The starting design is an 88-residue minibinder that lays two helices across its target, a bacterial glycerol-3-phosphate cytidylyltransferase.

Target sequence: MTTVYTCGTFDMFHVGHLNMLKAAKGLGDKLIVGVSTDEVVEEYKPGSLVVPYEQRLQIVSSIKYVDVCVAQTDRNKYKAWERLRYDVLVVGDDWFGKPDFNEYQEKLDRQGVKVVYLPYTPSVSSSMIRNVLEKRGRGKLL

Starting binder: NDEDKEPLSEEEFEEIFEILVAELEAYAETIFEAPPDEEGLALAVRALVLMAFAGIDEVSEKDKEALYERVKEYALRRWKEYLERKAQ

The binder's first helix runs from the target helix bearing Ile129, Val132 and Arg136 to a patch around Phe96 and Tyr117. Its second helix lies against target Met20, Ala23 and Leu27, and the loop that follows reaches Lys22, Arg130 and Leu133. All structures and binding effects here are computed estimates that only experiments could confirm. Each candidate makes two swaps in the parent sequence, the best design so far.

## Pro7Gln and Ala54Met

What happens with longer side chains in two binder loops? Pro7 makes a backbone hydrogen bond to target Arg138, while Ala54 rests on Asn19 and bonds through its backbone to Lys22.

Predicted binding stays about the same, so the parent stands. Gln7 keeps the backbone bond. Met54 packs against Asn19 and Lys22 but loses its bond, and binder Asp57 loses a salt bridge to Lys22. The gains and losses may cancel.

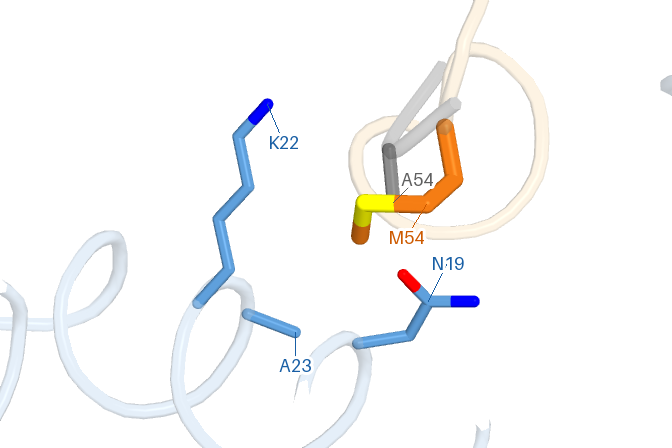
Ala54Met beside target Asn19, Lys22 and Ala23, with the old side chain gray, the new one orange and target residues blue. In every panel, a dashed line is a polar contact in that particular model; only those that persist from model to model count as bonds in the text.

## Leu8Ser and Ala54Asn

How do polar residues fare in those loops? Leu8 only grazes target Leu133 and Arg138, and Ala54 sits against Asn19 and Lys22.

Again the candidate is predicted to leave binding essentially unchanged, and it is set aside. Ser8 brushes Arg138, and Asn54 packs on Asn19 without the bond to Lys22. Position 54 seems to tolerate quite different side chains.

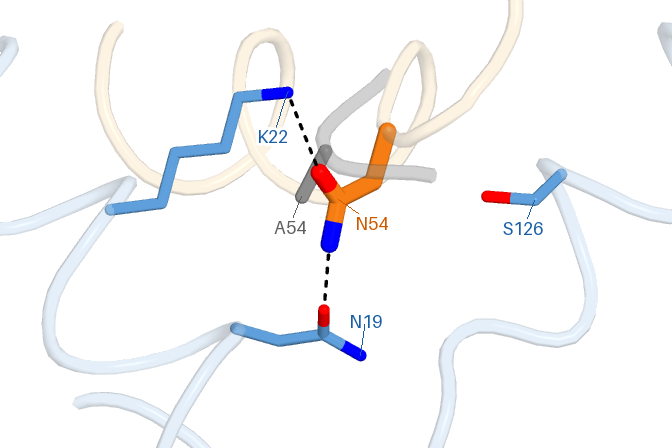
Ala54Asn with target Asn19, Lys22 and Ser126.

## Ala34Asp and Glu58Thr

What if the binder gains an acid in one place and gives one up in another? Ala34 packs against target Phe96 and Tyr117, and Glu58 forms a salt bridge with Arg130.

The pair is predicted to diminish binding. Asp34 leaves the aromatic patch and the shorter, neutral Thr58 loses the bridge. Either could be responsible, though a carboxylate is generally a poor partner for aromatic faces.

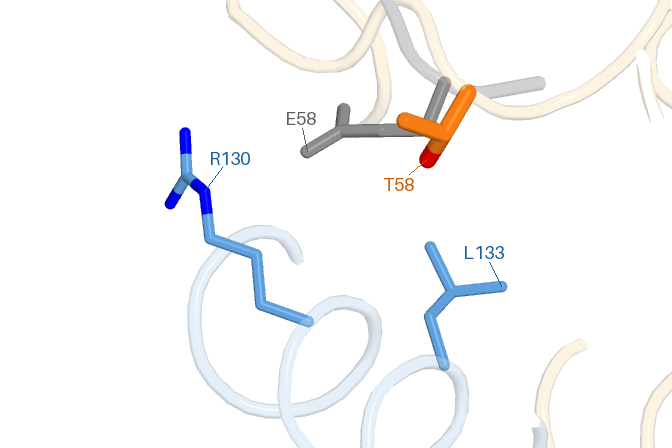
Glu58Thr with target Arg130 and Leu133.

## Tyr27Leu and Glu29Ser

Can the first helix carry smaller side chains? Binder Tyr27 packs on target Asp93 and Pro119 and hydrogen-bonds to Thr121, while Glu29 scarcely reaches Phe96.

Computed binding holds roughly level, and the parent stays. The new leucine only skims Asp93, and Ser29 remains marginal. The tyrosine's contacts appear dispensable here, perhaps offset by a new bond from binder Glu23 to the backbone of target Ser125.

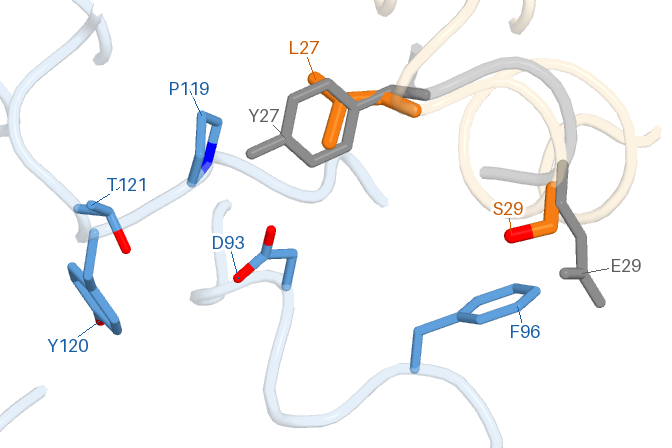
Tyr27Leu and Glu29Ser with target Asp93, Phe96, Pro119, Tyr120 and Thr121.

## Leu48Arg and Met51Tyr

What do a charge and a ring do in the second helix? Leu48 has no lasting contact with the target, whereas Met51 packs against Met20, Ala23 and Leu118.

Together they are predicted to boost binding, and this candidate becomes the parent sequence. Tyr51 keeps the methionine's partners, adds Asn19 and Ser123, and hydrogen-bonds to the backbone of Thr121. Arg48 only brushes Leu118 and Pro119. A hydroxyl-tipped ring plausibly suits this partly greasy, partly polar site, though the swaps' contributions cannot be separated.

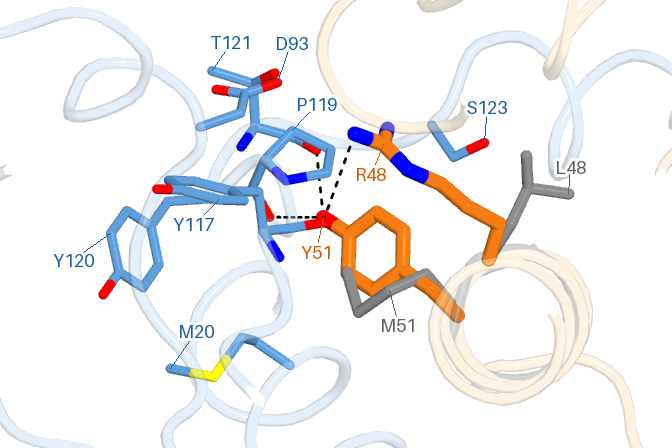
Met51Tyr and Leu48Arg with target Met20, Asp93, Tyr117, Pro119, Tyr120, Thr121 and Ser123.

## Phe53Met and Gly55Ser

How does the end of the second helix respond to change? Phe53 packs on target Ile129, and in the current parent Gly55 lightly touches Asn19 and Arg130.

The prediction is a boost in binding, so both swaps join the parent sequence. Met53 has little contact with Ile129, but Ser55 restores a backbone hydrogen bond to Arg130 that the starting design had. Serine, less flexible than glycine, may steady the loop. Elsewhere in this new parent, binder Thr30 meets target Pro119, and Arg48 bonds to that proline's backbone.

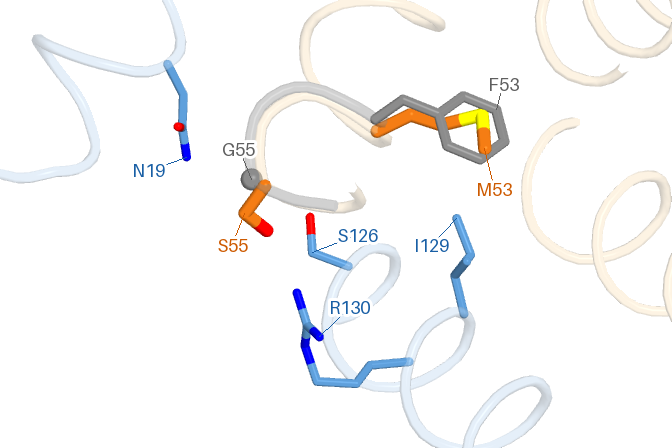
Gly55Ser and Phe53Met with target Asn19, Ser126, Ile129 and Arg130.

## Ile19Trp and Ala52His

Is there room for rings along the target helix that begins near Ser125? Binder Ile19 packs against Ser125, Met128 and Ile129, and Ala52 makes a backbone hydrogen bond to Ser126.

These swaps are expected to diminish binding. His52 adds hydrogen bonds to Ser123 and Ser125, but Trp19 holds only Met128, and binder Glu23 loses its bond to Ser125. The new polar contacts apparently cannot repay the loss of isoleucine's close fit.

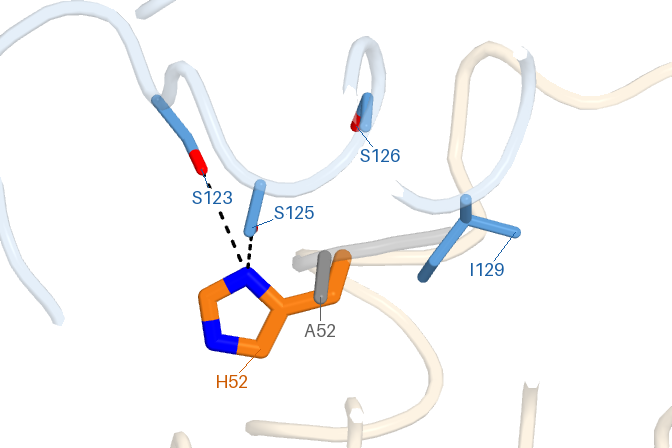
Ala52His with target Ser123, Ser125, Ser126 and Ile129.

## Tyr27Gly and Ala54Leu

What comes of removing one side chain and enlarging another? Binder Tyr27 contacts target Pro119 and Thr121, while Ala54 touches Asn19 and bonds to Lys22.

Modelled binding is diminished. Gly27 loses touch with the target, whereas Leu54 keeps the backbone bond and adds packing on Lys22. Since leucine at 27 and larger residues at 54 were tolerated earlier, suspicion falls on glycine, which leaves a gap and tends to destabilize helices.

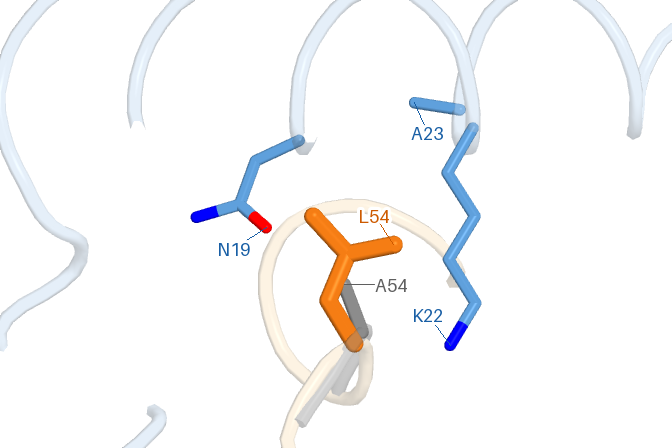
Ala54Leu with target Asn19, Lys22 and Ala23.

## Thr30Tyr and Glu39Asp

How about a larger residue at 30 and a shorter acid at 39? Thr30 packs on target Tyr117 and Pro119, and Glu39 lies along Lys114 in a salt bridge.

The candidate is predicted to diminish binding. Tyr30 reaches Asp93, Phe96 and Tyr117, but binder Tyr27 and Ala34 lose packing nearby, and Asp39 hardly meets Lys114. The ring may crowd its neighbours, and aspartate seems too short for the bridge.

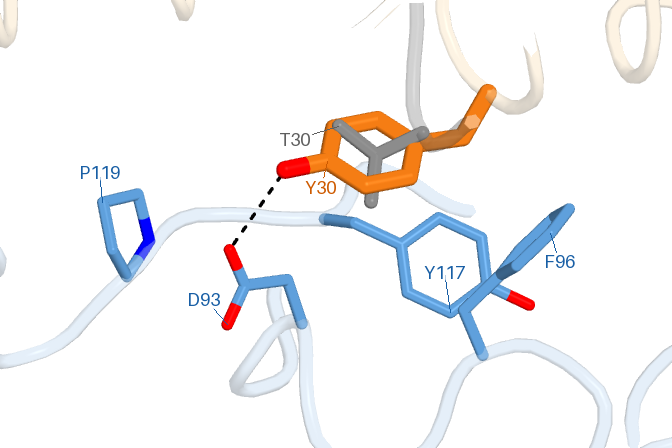
Thr30Tyr with target Asp93, Phe96, Tyr117 and Pro119.

## Ala44Val and Tyr51Met

What if methionine returns to 51, alongside a valine at 44? Ala44 grazes target Val116, and Tyr51 now packs against Asn19, Met20, Leu118 and Tyr120.

Binding is diminished in the prediction. Val44 remains peripheral, while Met51 contacts Asn19, Met20 and Ala23 but misses Leu118 and Tyr120. This suggests that tyrosine helps by spanning from the target's helix to its loop, though a cost from valine cannot be excluded.

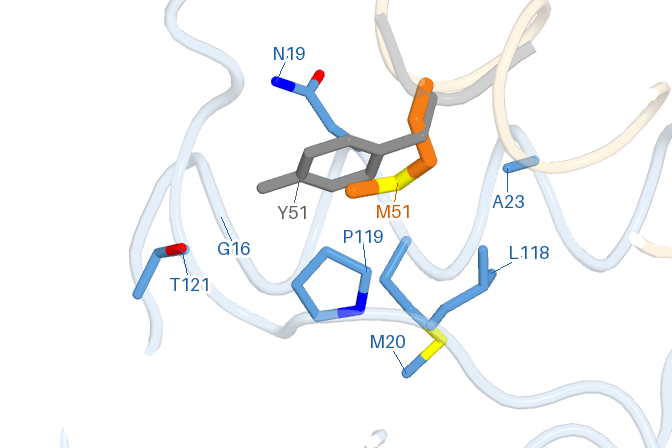
Tyr51Met with target Gly16, Asn19, Met20, Ala23, Leu118, Pro119 and Thr121.

## Arg46Gln and Arg48Glu

What role do these two binder arginines play? Arg46 packs on target Leu27, and Arg48 hydrogen-bonds to the backbone of Pro119.

Replacing them is predicted to diminish binding sharply. Gln46 still packs on Leu27, but Glu48 loses the bond, as expected of a carboxylate that cannot donate to a backbone carbonyl. The added negative charge may also sit poorly with target Asp93 nearby.

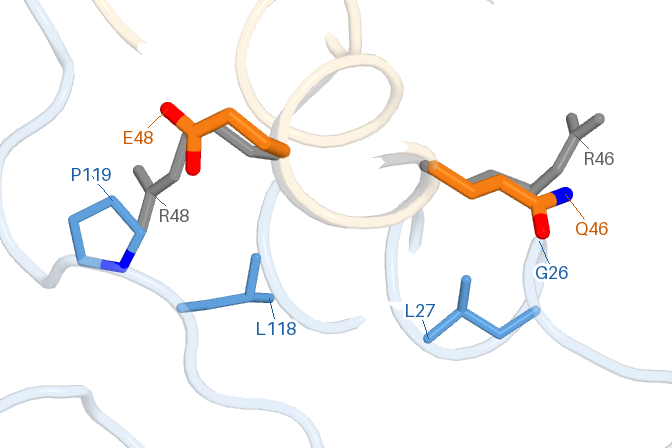
Arg48Glu and Arg46Gln with target Gly26, Leu27, Leu118 and Pro119.

## Glu29Thr and Glu39Trp

What happens when two acids become neutral? In this parent, Glu29 packs on target Phe96, and Glu39 pairs with Lys114.

The computed effect is diminished binding. Thr29 still meets Phe96, and Trp39 packs on Val88 and Lys114 but cannot form a salt bridge. As with aspartate at 39, losing that charge pairing is a plausible cause.

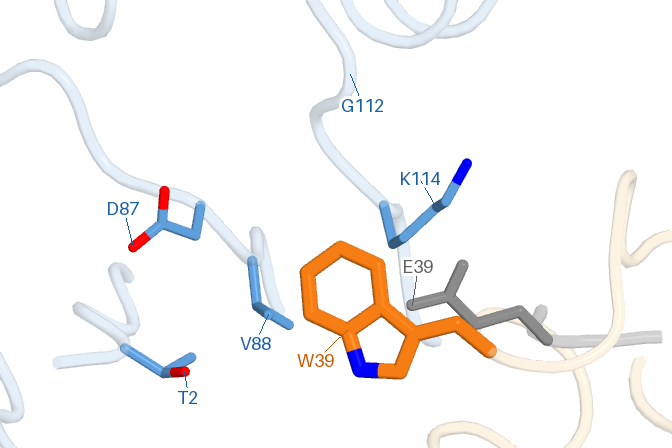
Glu39Trp with target Thr2, Asp87, Val88, Gly112 and Lys114.

## Leu43Asn and Tyr51Arg

Can the second helix's contact face be more polar? Leu43 packs on target Lys114, and Tyr51 lies among Asn19, Met20, Leu118 and Tyr120.

This pair is predicted to diminish binding greatly. Asn43 makes only glancing contacts. Arg51 shifts to Pro119 and Ser123 and bonds to the backbone of Thr121, abandoning Met20 and Leu118. That bond evidently does not make up for the nonpolar packing lost at both positions.

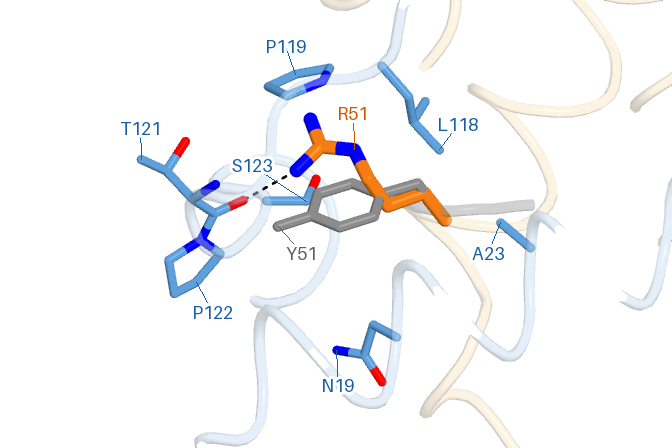
Tyr51Arg with target Asn19, Ala23, Leu118, Pro119, Thr121, Pro122 and Ser123.

## Ala47Tyr and Val59Leu

What does extra bulk do against the target's leucines? Binder Ala47 sits against Leu27 and Leu118, and Val59 against Leu133.

The larger residues are predicted to diminish binding. Leu59 keeps its partner, and Tyr47 touches a broad patch including Ala23, Val90 and Val116. However, the binder's Glu39 salt bridge and Arg48 hydrogen bond both disappear, hinting that the ring wedges the helix out of position.

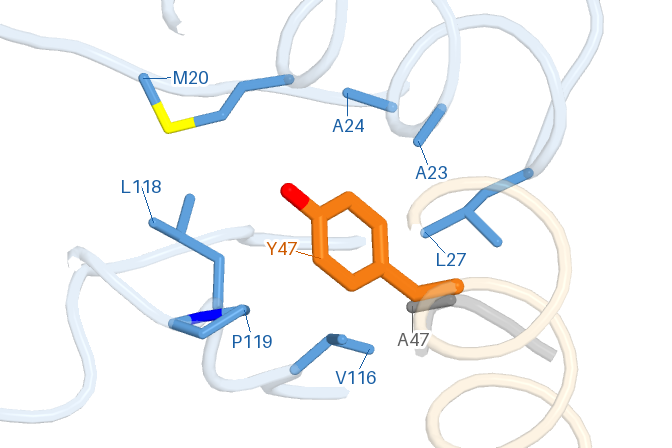
Ala47Tyr with target Met20, Ala23, Ala24, Leu27, Val116, Leu118 and Pro119.

## Leu8Ala and Asp37Val

How do small nonpolar residues fare in the loops flanking the first helix? Leu8 just reaches target Leu133, and Asp37 forms a salt bridge with Lys114.

Predicted binding is severely diminished. Ala8 remains marginal, Val37 cannot pair with Lys114, and binder Glu39 loses its bridge too. Because serine at 8 was tolerated earlier, leaving that lysine without acidic partners is the likelier cause.

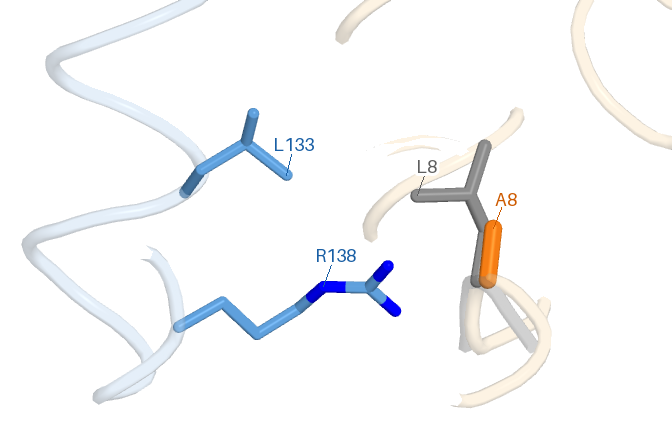
Leu8Ala with target Leu133 and Arg138.

## Glu15Gln and Arg46Val

What follows from removing one charge of each sign? Binder Glu15 packs on target Val132 and forms a salt bridge with Arg136, while Arg46 lies against Leu27.

The swaps are expected to diminish binding substantially. Gln15 keeps Val132 but loses the bridge, although binder Glu6 and Glu12 make new contacts with Arg136. Val46 barely reaches Leu27. These changes do not fully explain so large a drop, but both candidates lacking Arg46 fare poorly, so its charge may matter.

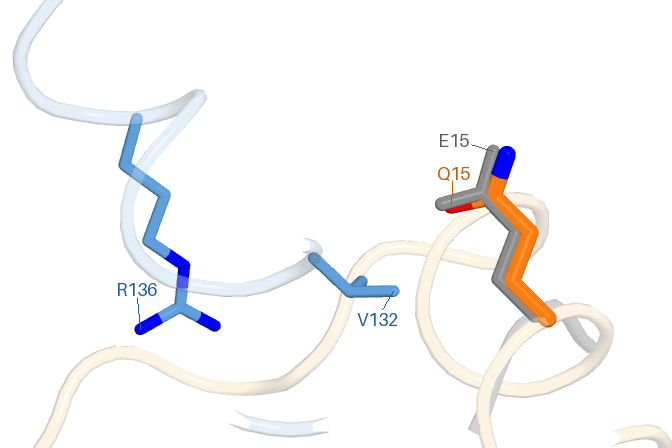
Glu15Gln with target Val132 and Arg136.

## What the target favors

The best design carries Leu48Arg, Met51Tyr, Phe53Met and Gly55Ser. It is predicted to bind far better than the start, with a confidently modelled interface.

Final binder: NDEDKEPLSEEEFEEIFEILVAELEAYAETIFEAPPDEEGLALAVRARVLYAMASIDEVSEKDKEALYERVKEYALRRWKEYLERKAQ

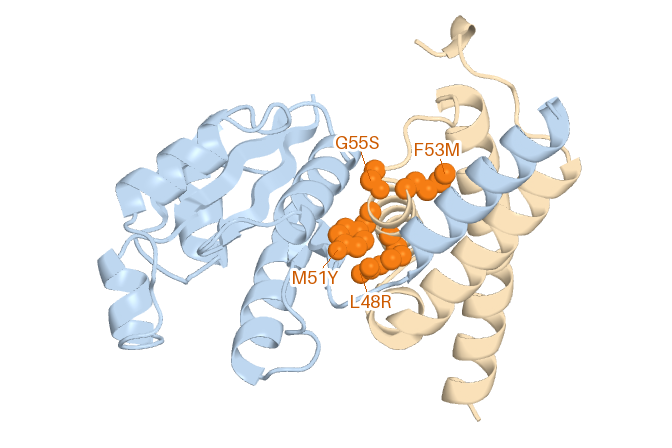
The whole final complex, with the target pale blue, the binder pale orange and the changed side chains as orange spheres.

Since every swap had a partner, these lessons are inferences. At the centre, the predictions favor binder Tyr51 spanning target Met20, Leu118 and Tyr120, with Arg48 donating a hydrogen bond to the Pro119 backbone. Around them, they favor compact residues at binder positions 30, 34 and 47, leucine at 43, and isoleucine at 19 against target Met128 and Ile129. Met53 and Ser55 do well as a pair, with the serine's backbone bonded to target Arg130.

At the edges, the predictions favor keeping binder Asp37 and Glu39 beside target Lys114, Glu15 beside Arg136, and Arg46 along Leu27. Binder position 54 is comparatively permissive. They disfavor glycine at 27, acids at 34 or 48, arginine at 51 and bulky rings at 19, 30 or 47. A larger side chain that touches more of this target is often predicted to bind less well when its neighbours lose their own contacts.